The starting design is a 64-residue minibinder that rests its first and third helices against thiamine-phosphate pyrophosphorylase from Chitinophaga. All structures and effects described here are computed, and none has been confirmed by experiment.

Target sequence: MLWIITAPQAVEHEAAIIPALLQAGADRLLIRKPGWTAENYEQLLQQLPSNAYPNILVRDHHTLALKYGLAGVHWSKYPVFVPGLEHSRGVHDPSEIEQQDTRFTTLLLSPVFDSISKPGYKGMHNKSAGKFNRPVLALGGIDDTNISRLREWGFTGAALLGAIWKEPANAINRFKNILEAWKQSAQKL

Starting design: MESVDEVLEKFAEAIEKGDRKGIEYYMERLREFLRNGGDDEELREFAKDLIELAEVLLRRADAA

Structure prediction before any mutation:
């Protein structure tokens, strides 16, 4: 399972890139734009084809999930479970995972590797996450060179950010390379 | 006596339970925080997001 997380800033041609990433095989797109208003989120959503909406989650302005028929919402703390929406949560320690409410269908564990977009920040690079009894995506420093290790560590997949958005013109090709590496890791187990 | 974090937690619980009186009470407590509260911009934005969500959910319940 591969998710895309948006870059925090506006990205040129983002509204064309997002549906193309979903078409290429991304399972979900999480809109995370710190400091953006609800109007900013709506302007982005309105540029997308409506068939993308069932694969989109929002980190902020959660009422937009109901307004646009999005897949769901993402929480960091104090979640509100809304019937009919998918719910995901970010966590920062593997020990937190088993305690999470089962209504979270997906958990994002970060950081797993060193951050590409936050120089000097250390991930849990040399720490085994252990086996998970539920869907957990790895987030932080993931690209085609390291994604195969995530399957050995018990992750269901990854959430991708920096590897996709560091060169937006190459976003689709970079995603396809990461997806291929992820698929090949399943064949070696 | 209650911290903002405790108010947020109880607000989320009230919404989940459909406790209309609890929702209205904690919503006003959060509005008081937004009028008089500290400098934590992330916490302030989160409180506004939850208030808006609660208002939408209450309106949906009334329309059903």
């Amino acid at each position: 399972m591969l998710w895309i997380i948006t870059a925090p800033q506006a990205v040129e041609h983002e509204a064309a890139i997002i549906p193309a990433l979903l078409q290429a095989g991304a399972d979900r797109l999480l809109i995370r734009k710190p400091g953006w208003t609800a109007e900013n989120y709506e302007q982005l959503l309105q540029q997308l084809p409506s068939n993308a909406y069932p694969n989109i989650l929002v980190r902020d302005h959660h009422t937009l999930a109901l307004k646009y028929g999005l897949a769901g919402v993402h929480w960091s703390k104090y979640p509100v479970f809304v019937p009919g929406l998918e719910h995901s949560r970010g966590v920062h320690d593997p020990s937190e995972i088993e305690q999470q409410d089962t209504r979270f269908t997906t958990l994002l564990l970060s950081p797993v590797f060193d951050s590409i977009s936050k120089p000097g920040y250390k991930g849990m690079h040399n720490k085994s996450a252990g086996k998970f009894n539920r869907p957990v995506l790895a987030l932080g420093g993931i690209d085609d060179t390291n994604i195969s290790r995530l399957r050995e560590w018990g992750f269901t997949g990854a959430a991708l950010l920096g590897a996709i958005w560091k060169e937006p013109a190459n976003a689709i090709n970079r995603f396809k390379n990461i997806l291929e590496a992820w698929k090949q890791s399943a064949q070696k187990l | 006596m209650e911290s903002v974090d405790e108010v947020l937690e109880k607000f989320a619980e009230a919404i989940e339970k459909g406790d209309r009186k609890g929702i209205e009470y904690y919503m006003e407590r959060l509005r008081e925080f937004l009028r008089n509260g500290g400098d934590d911009e992330e916490l302030r934005e989160f409180a506004k997001d939850l208030i808006e969500l609660a208002e939408v959910l209450l309106r949906r319940a009334d329309a059903a």

On binder helix 1, D5, L8 and E9 surround the target's loop residue Y78, I15 touches target V80, and E16 forms a salt bridge with target R103. On helix 3, F46, L50 and L53 cover the target's strand residue W75, while D49 hydrogen-bonds to target H61 and H62. The rest of that helix runs past target T63, V82 and L66. Mutations always refer to the binder, and each mutant is built on and compared with the reference, the best design so far.

What does E16K/F46R/L50A do to the starting design?

Result: Predicted affinity decreases sharply, and the mutant cannot be placed reliably on the target. K16 would bring a positive charge toward target R103, while R46 and A50 would strip hydrophobic cover from target W75. Any of these could be responsible.

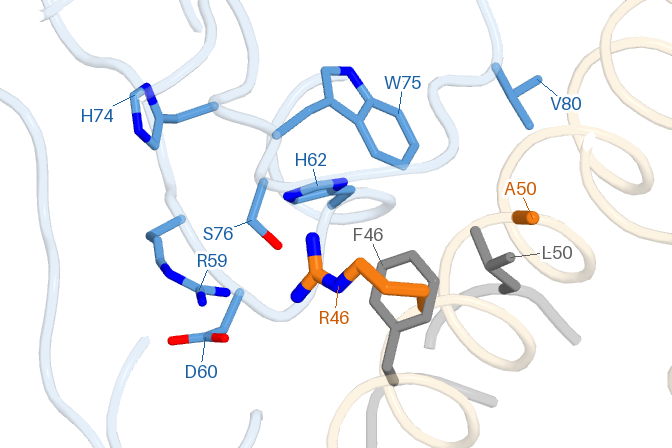
F46R/L50A near target H62, W75 and V80, with old side chains gray, new ones orange and target residues blue, as in all close-ups. In every panel, a dashed line is a polar contact in that particular model; the description keeps to bonds found in a majority of the models.

How does E16D fare on its own?

Result: It is strongly favored by the calculation and becomes the reference. Both acids form the salt bridge with target R103, so the contacts do not explain the gain. The shorter aspartate may hold the pair with less flexibility.

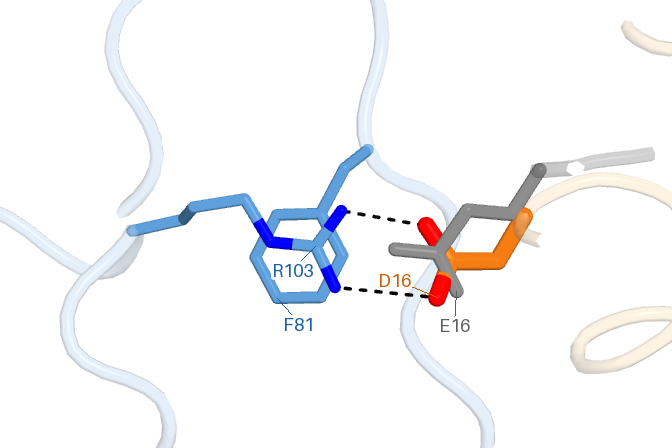
E16D beside target F81 and R103.

What follows from L50H/L53I on helix 3?

Result: Computed binding goes up, and both mutations join the reference. L50 touched only target W75, whereas H50 also reaches Y78 and V80 and hydrogen-bonds to the Y78 backbone. I53 keeps target W75 and V80, trading T63 and V82 for H62. Binder E42 gains a salt bridge with target K77, though D49 loses target H61. Histidine's ability to both pack and hydrogen-bond may suit this loop edge, but neither mutation is tested alone.

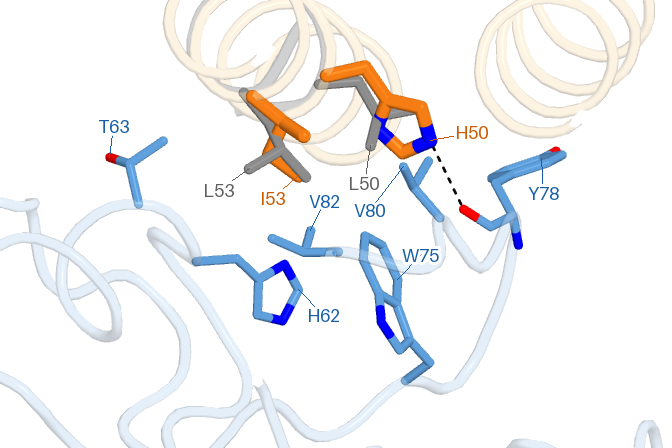
L50H/L53I among target H62, W75, Y78 and V80.

What happens with D49E?

Result: The mutation is computed to be unfavorable. D49 hydrogen-bonds to both the backbone and side chain of target H62. The longer E49 bonds to the H61 and H62 backbones, but loses the side-chain bond and approaches the like charge of target D60.

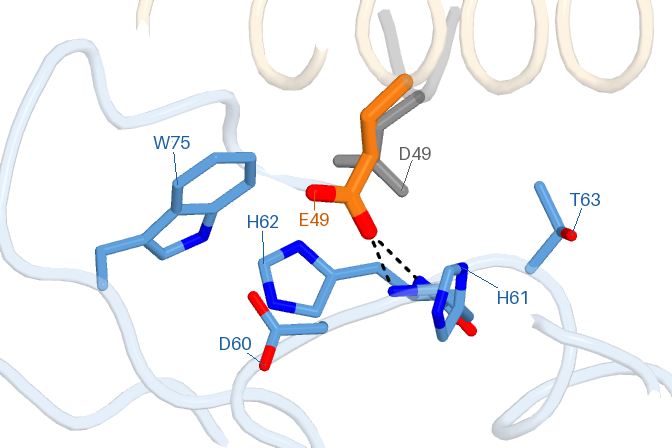
D49E beside target D60, H61 and H62.

And when it is paired with I53L, as D49E/I53L?

Result: Predicted affinity decreases. L53 regains target T63 and V82, but E49 again lies near target D60 and loses its hold on H62. Restoring leucine does not offset the glutamate.

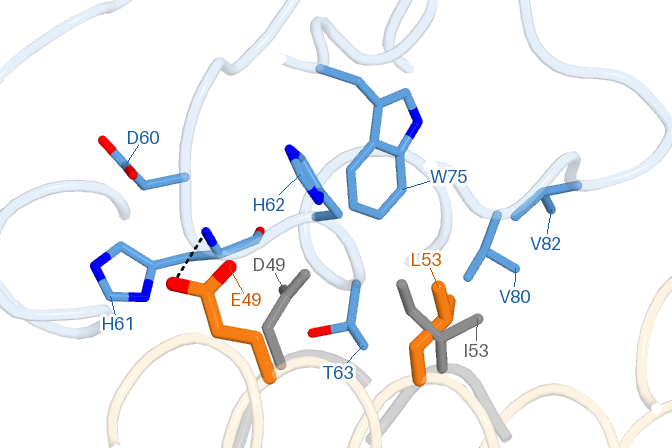
D49E/I53L with target D60, H62, T63 and V82.

How does an aromatic ring, D49F, perform?

Result: Computed binding goes down steeply. F49 lies against target D60, H61 and H62, but its side chain cannot replace the aspartate's hydrogen bonds. Binder E52 also loses its bond to target T63. Bulk seems a poor substitute for polar pairing here.

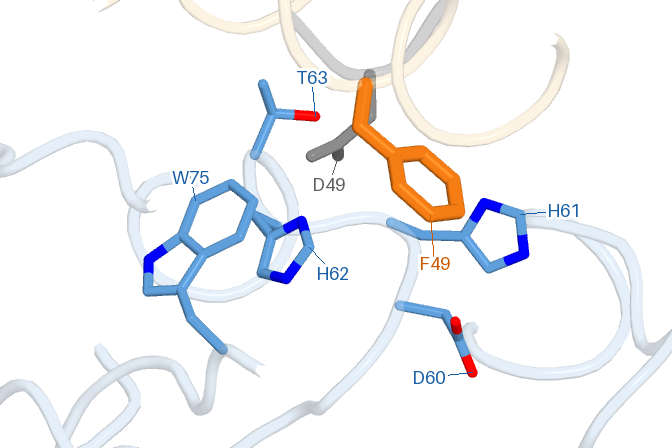
D49F against target D60, H61 and H62.

What is the effect of N36Q/F46D/D49E?

Result: The calculation strongly disfavors it. Position 36 stays off the interface. F46 lay against target K77 and Y78, whereas D46 has no stable partner, and E49 crowds target D60. The drop exceeds that of D49E alone, plausibly because of the lost packing at 46.

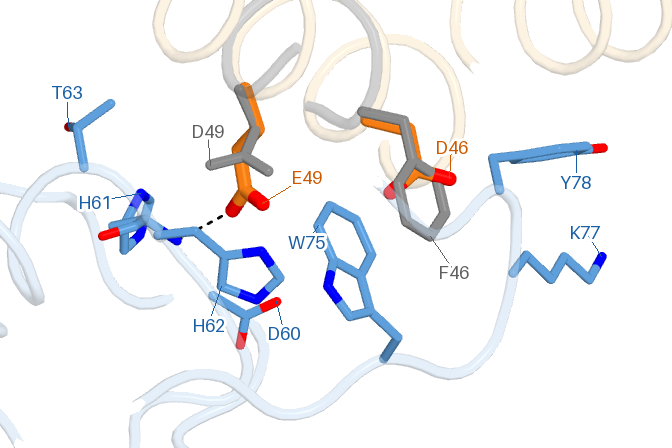
F46D/D49E with target D60, H62, K77 and Y78.

What if D49G removes the side chain?

Result: Predicted affinity decreases. G49 keeps none of the contacts with target H62, and glycine may also loosen the helix.

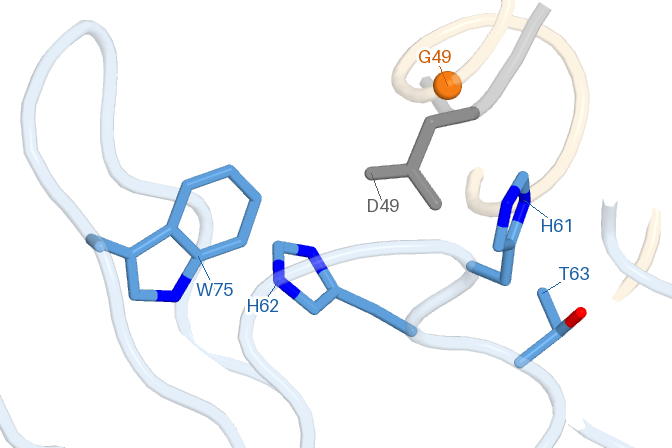
D49G near target H61 and H62.

Where does D49T leave the design?

Result: It is computed to be unfavorable. T49 touches target H62 without hydrogen-bonding to it. New contacts elsewhere, including binder F46 with target W75 and binder R60 with the target P83 backbone, do not compensate.

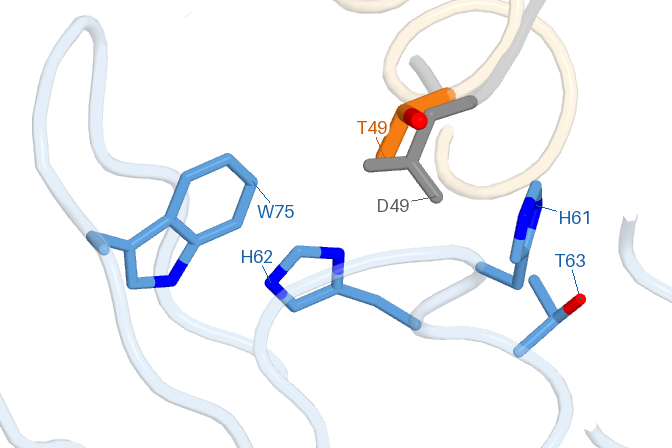
D49T beside target H62.

What does K17R/D49E do?

Result: Computed binding goes down. Neither residue at 17 engages the target. Here E49 keeps both kinds of hydrogen bond to target H62 and adds H61, so the contacts offer no clear reason for the decline.

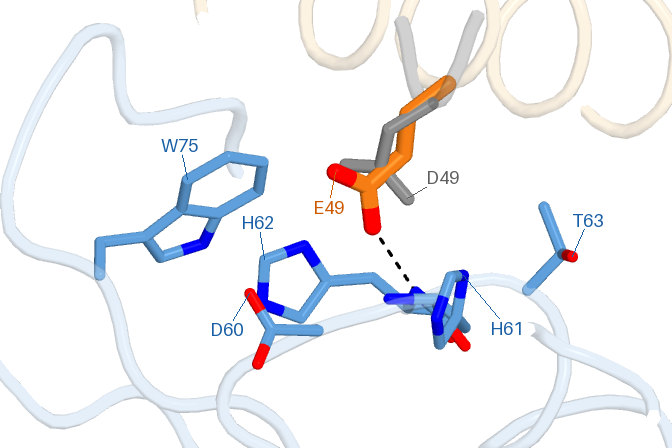
D49E with target D60, H61 and H62.

How does D5W/F46Y/H50V fare?

Result: Predicted affinity decreases greatly. W5 only grazes target Y78, to which D5 was hydrogen-bonded. V50 keeps target W75 and V80 but loses Y78. Y46 bonds to the Y78 backbone and shifts its packing to W75, while binder L8 loses Y78 too. A looser grip on that tyrosine is a likely cause, though no single mutation can be blamed.

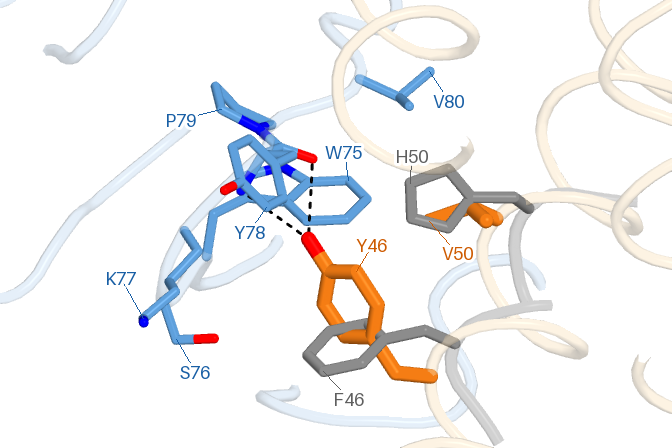
F46Y/H50V beside target W75, Y78 and V80.

What comes of D5F/E45S/L57V?

Result: The combination is computed to be highly unfavorable. F5 touches target Y78 but cannot supply the aspartate's hydrogen bond. Position 45 remains marginal to target H61, and V57 gives up a faint contact with target V82 and P83. Binder H50 also stops packing against Y78 and V80, so the damage may be spread out.

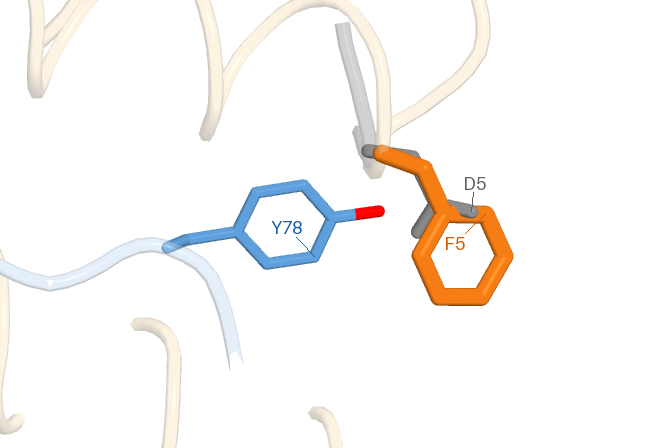
D5F beside target Y78.

How does R31K/D49E compare with the reference?

Result: It is disfavored by the calculation. Position 31 is off the interface, and E49 again bonds to target H61 and H62. Glutamate thus falls short even with hydrogen bonds intact, so repulsion from target D60 cannot be the whole explanation.

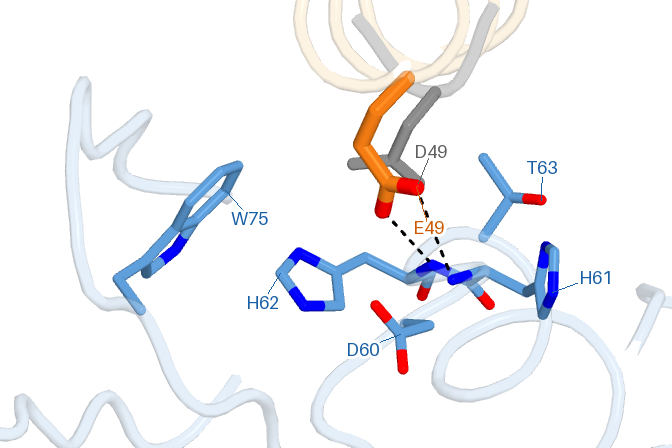
D49E near target H61, H62 and T63.

What about I15V/F46D?

Result: Computed binding goes down markedly. V15 still touches target V80. D46 leaves target K77 and Y78 for a salt bridge with R59, while binder D5 and D49 lose their hydrogen bonds to Y78 and the H62 side chain. The new charge pair apparently cannot repay these losses.

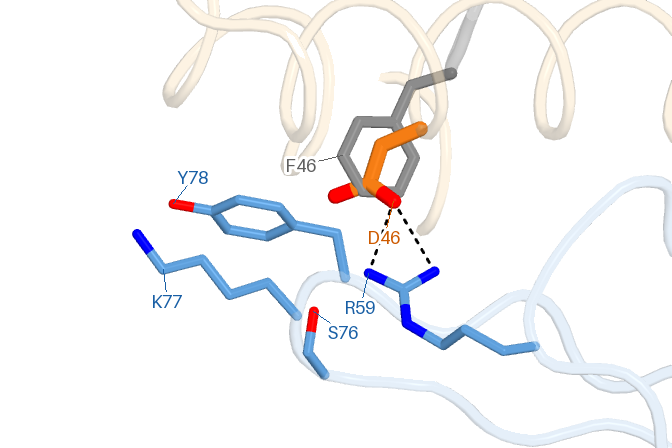
F46D with target R59, K77 and Y78.

What does L8M change?

Result: Predicted affinity decreases. M8 contacts target Y78 as leucine did, and the only loss is the salt bridge from binder E42 to target K77. The contacts say little about why methionine does worse.

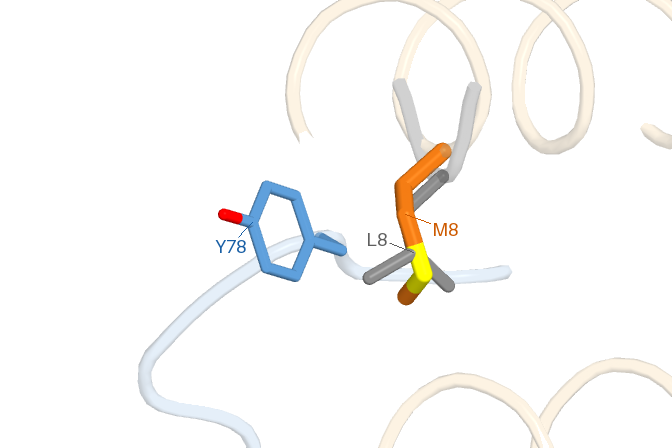
L8M against target Y78.

And the polar L8Q?

Result: This is computed to be unfavorable. Q8 still touches target Y78, but D5 loses its hydrogen bond to that residue and H50 its packing, despite gains elsewhere. An amide may seat the ring less well than leucine.

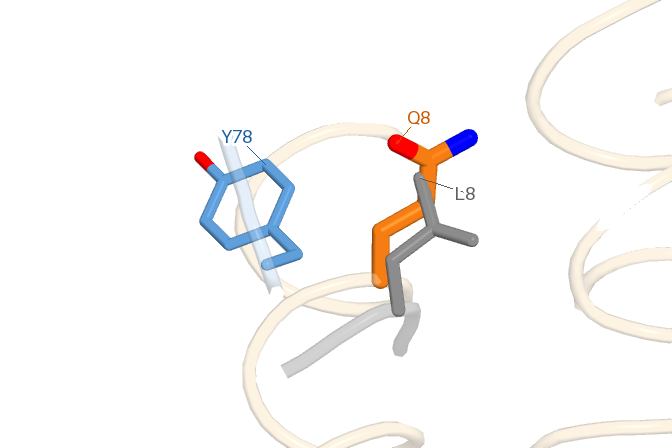
L8Q against target Y78.

What is the effect of L8I/F33Y/F46M?

Result: Computed binding goes up, and all three mutations enter the reference. I8 and M46 both pack against target Y78, though M46 drops K77, and position 33 stays off the interface. Binder A12 now meets Y78, and binder R60 bonds to the target P83 backbone. D5 and H50 stop packing against Y78, and the E42 salt bridge to K77 disappears, which suggests it is dispensable. The tyrosine may fit its new hydrophobic neighbors better, but the credit cannot be divided.

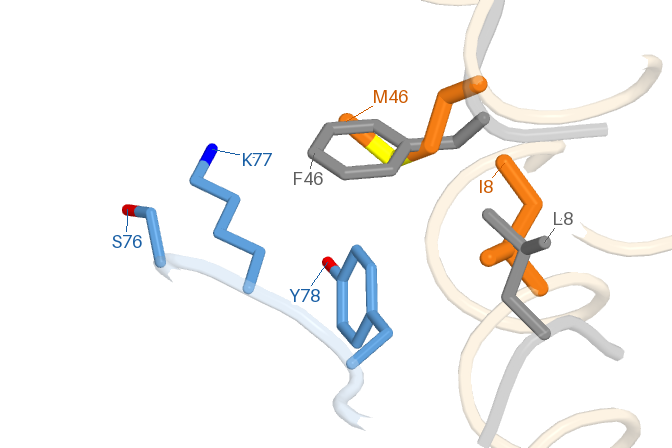
L8I/F46M beside target K77 and Y78.

How does I8T/E9P/A12F fare?

Result: The calculation heavily disfavors it. T8 keeps target Y78, P9 loses it, and the bulky F12 meets target F81 and R103 instead. Binder I15 and I53 both lose target V80. Proline may distort helix 1, and phenylalanine may push the binder into a different position.

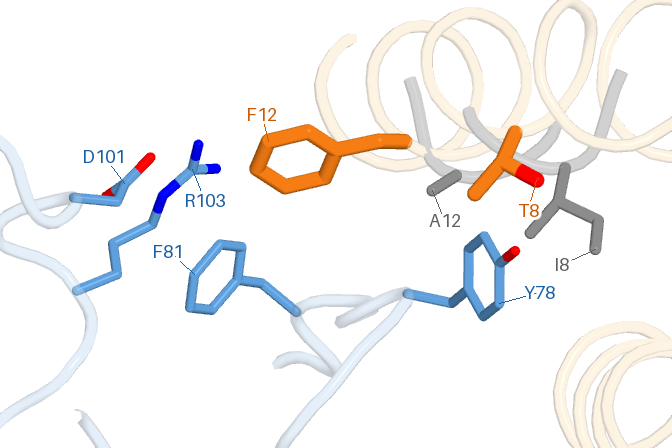
I8T/A12F near target Y78, F81 and R103, with the old binder overlaid on the new pose.

The best design overall is the L8I/F33Y/F46M mutant, which also carries E16D, L50H and L53I. Its interface is modelled with confidence, and its predicted affinity is far above that of the start.

Final design: MESVDEVIEKFAEAIDKGDRKGIEYYMERLREYLRNGGDDEELREMAKDHIEIAEVLLRRADAA

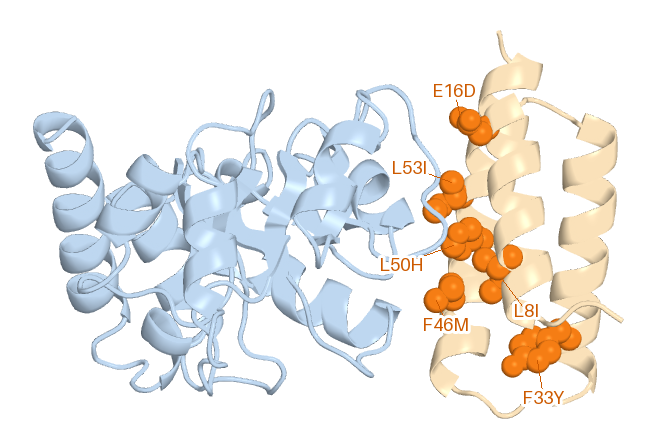
The final complex, with the target pale blue, the binder pale orange and side chains that differ from the start as orange spheres.

The predictions favor a binder that encloses target Y78 with nonpolar side chains, here I8, A12 and M46 alongside E9, and hydrogen-bonds to it through D5 and H50. Target W75 and V80 take hydrophobic cover from I15, H50 and I53, while E52 and R60 add hydrogen bonds to target T63 and P83. The clearest preferences are for short acids: aspartate at 16 facing target R103, and aspartate at 49 facing target H62.

The predictions argue against glutamate, phenylalanine, glycine or threonine at 49, and methionine or glutamine at 8. With less certainty, because they appear only in combinations, they also disfavor charged residues at 46, small nonpolar ones at 50, aromatics at 5 or 12, and proline at 9.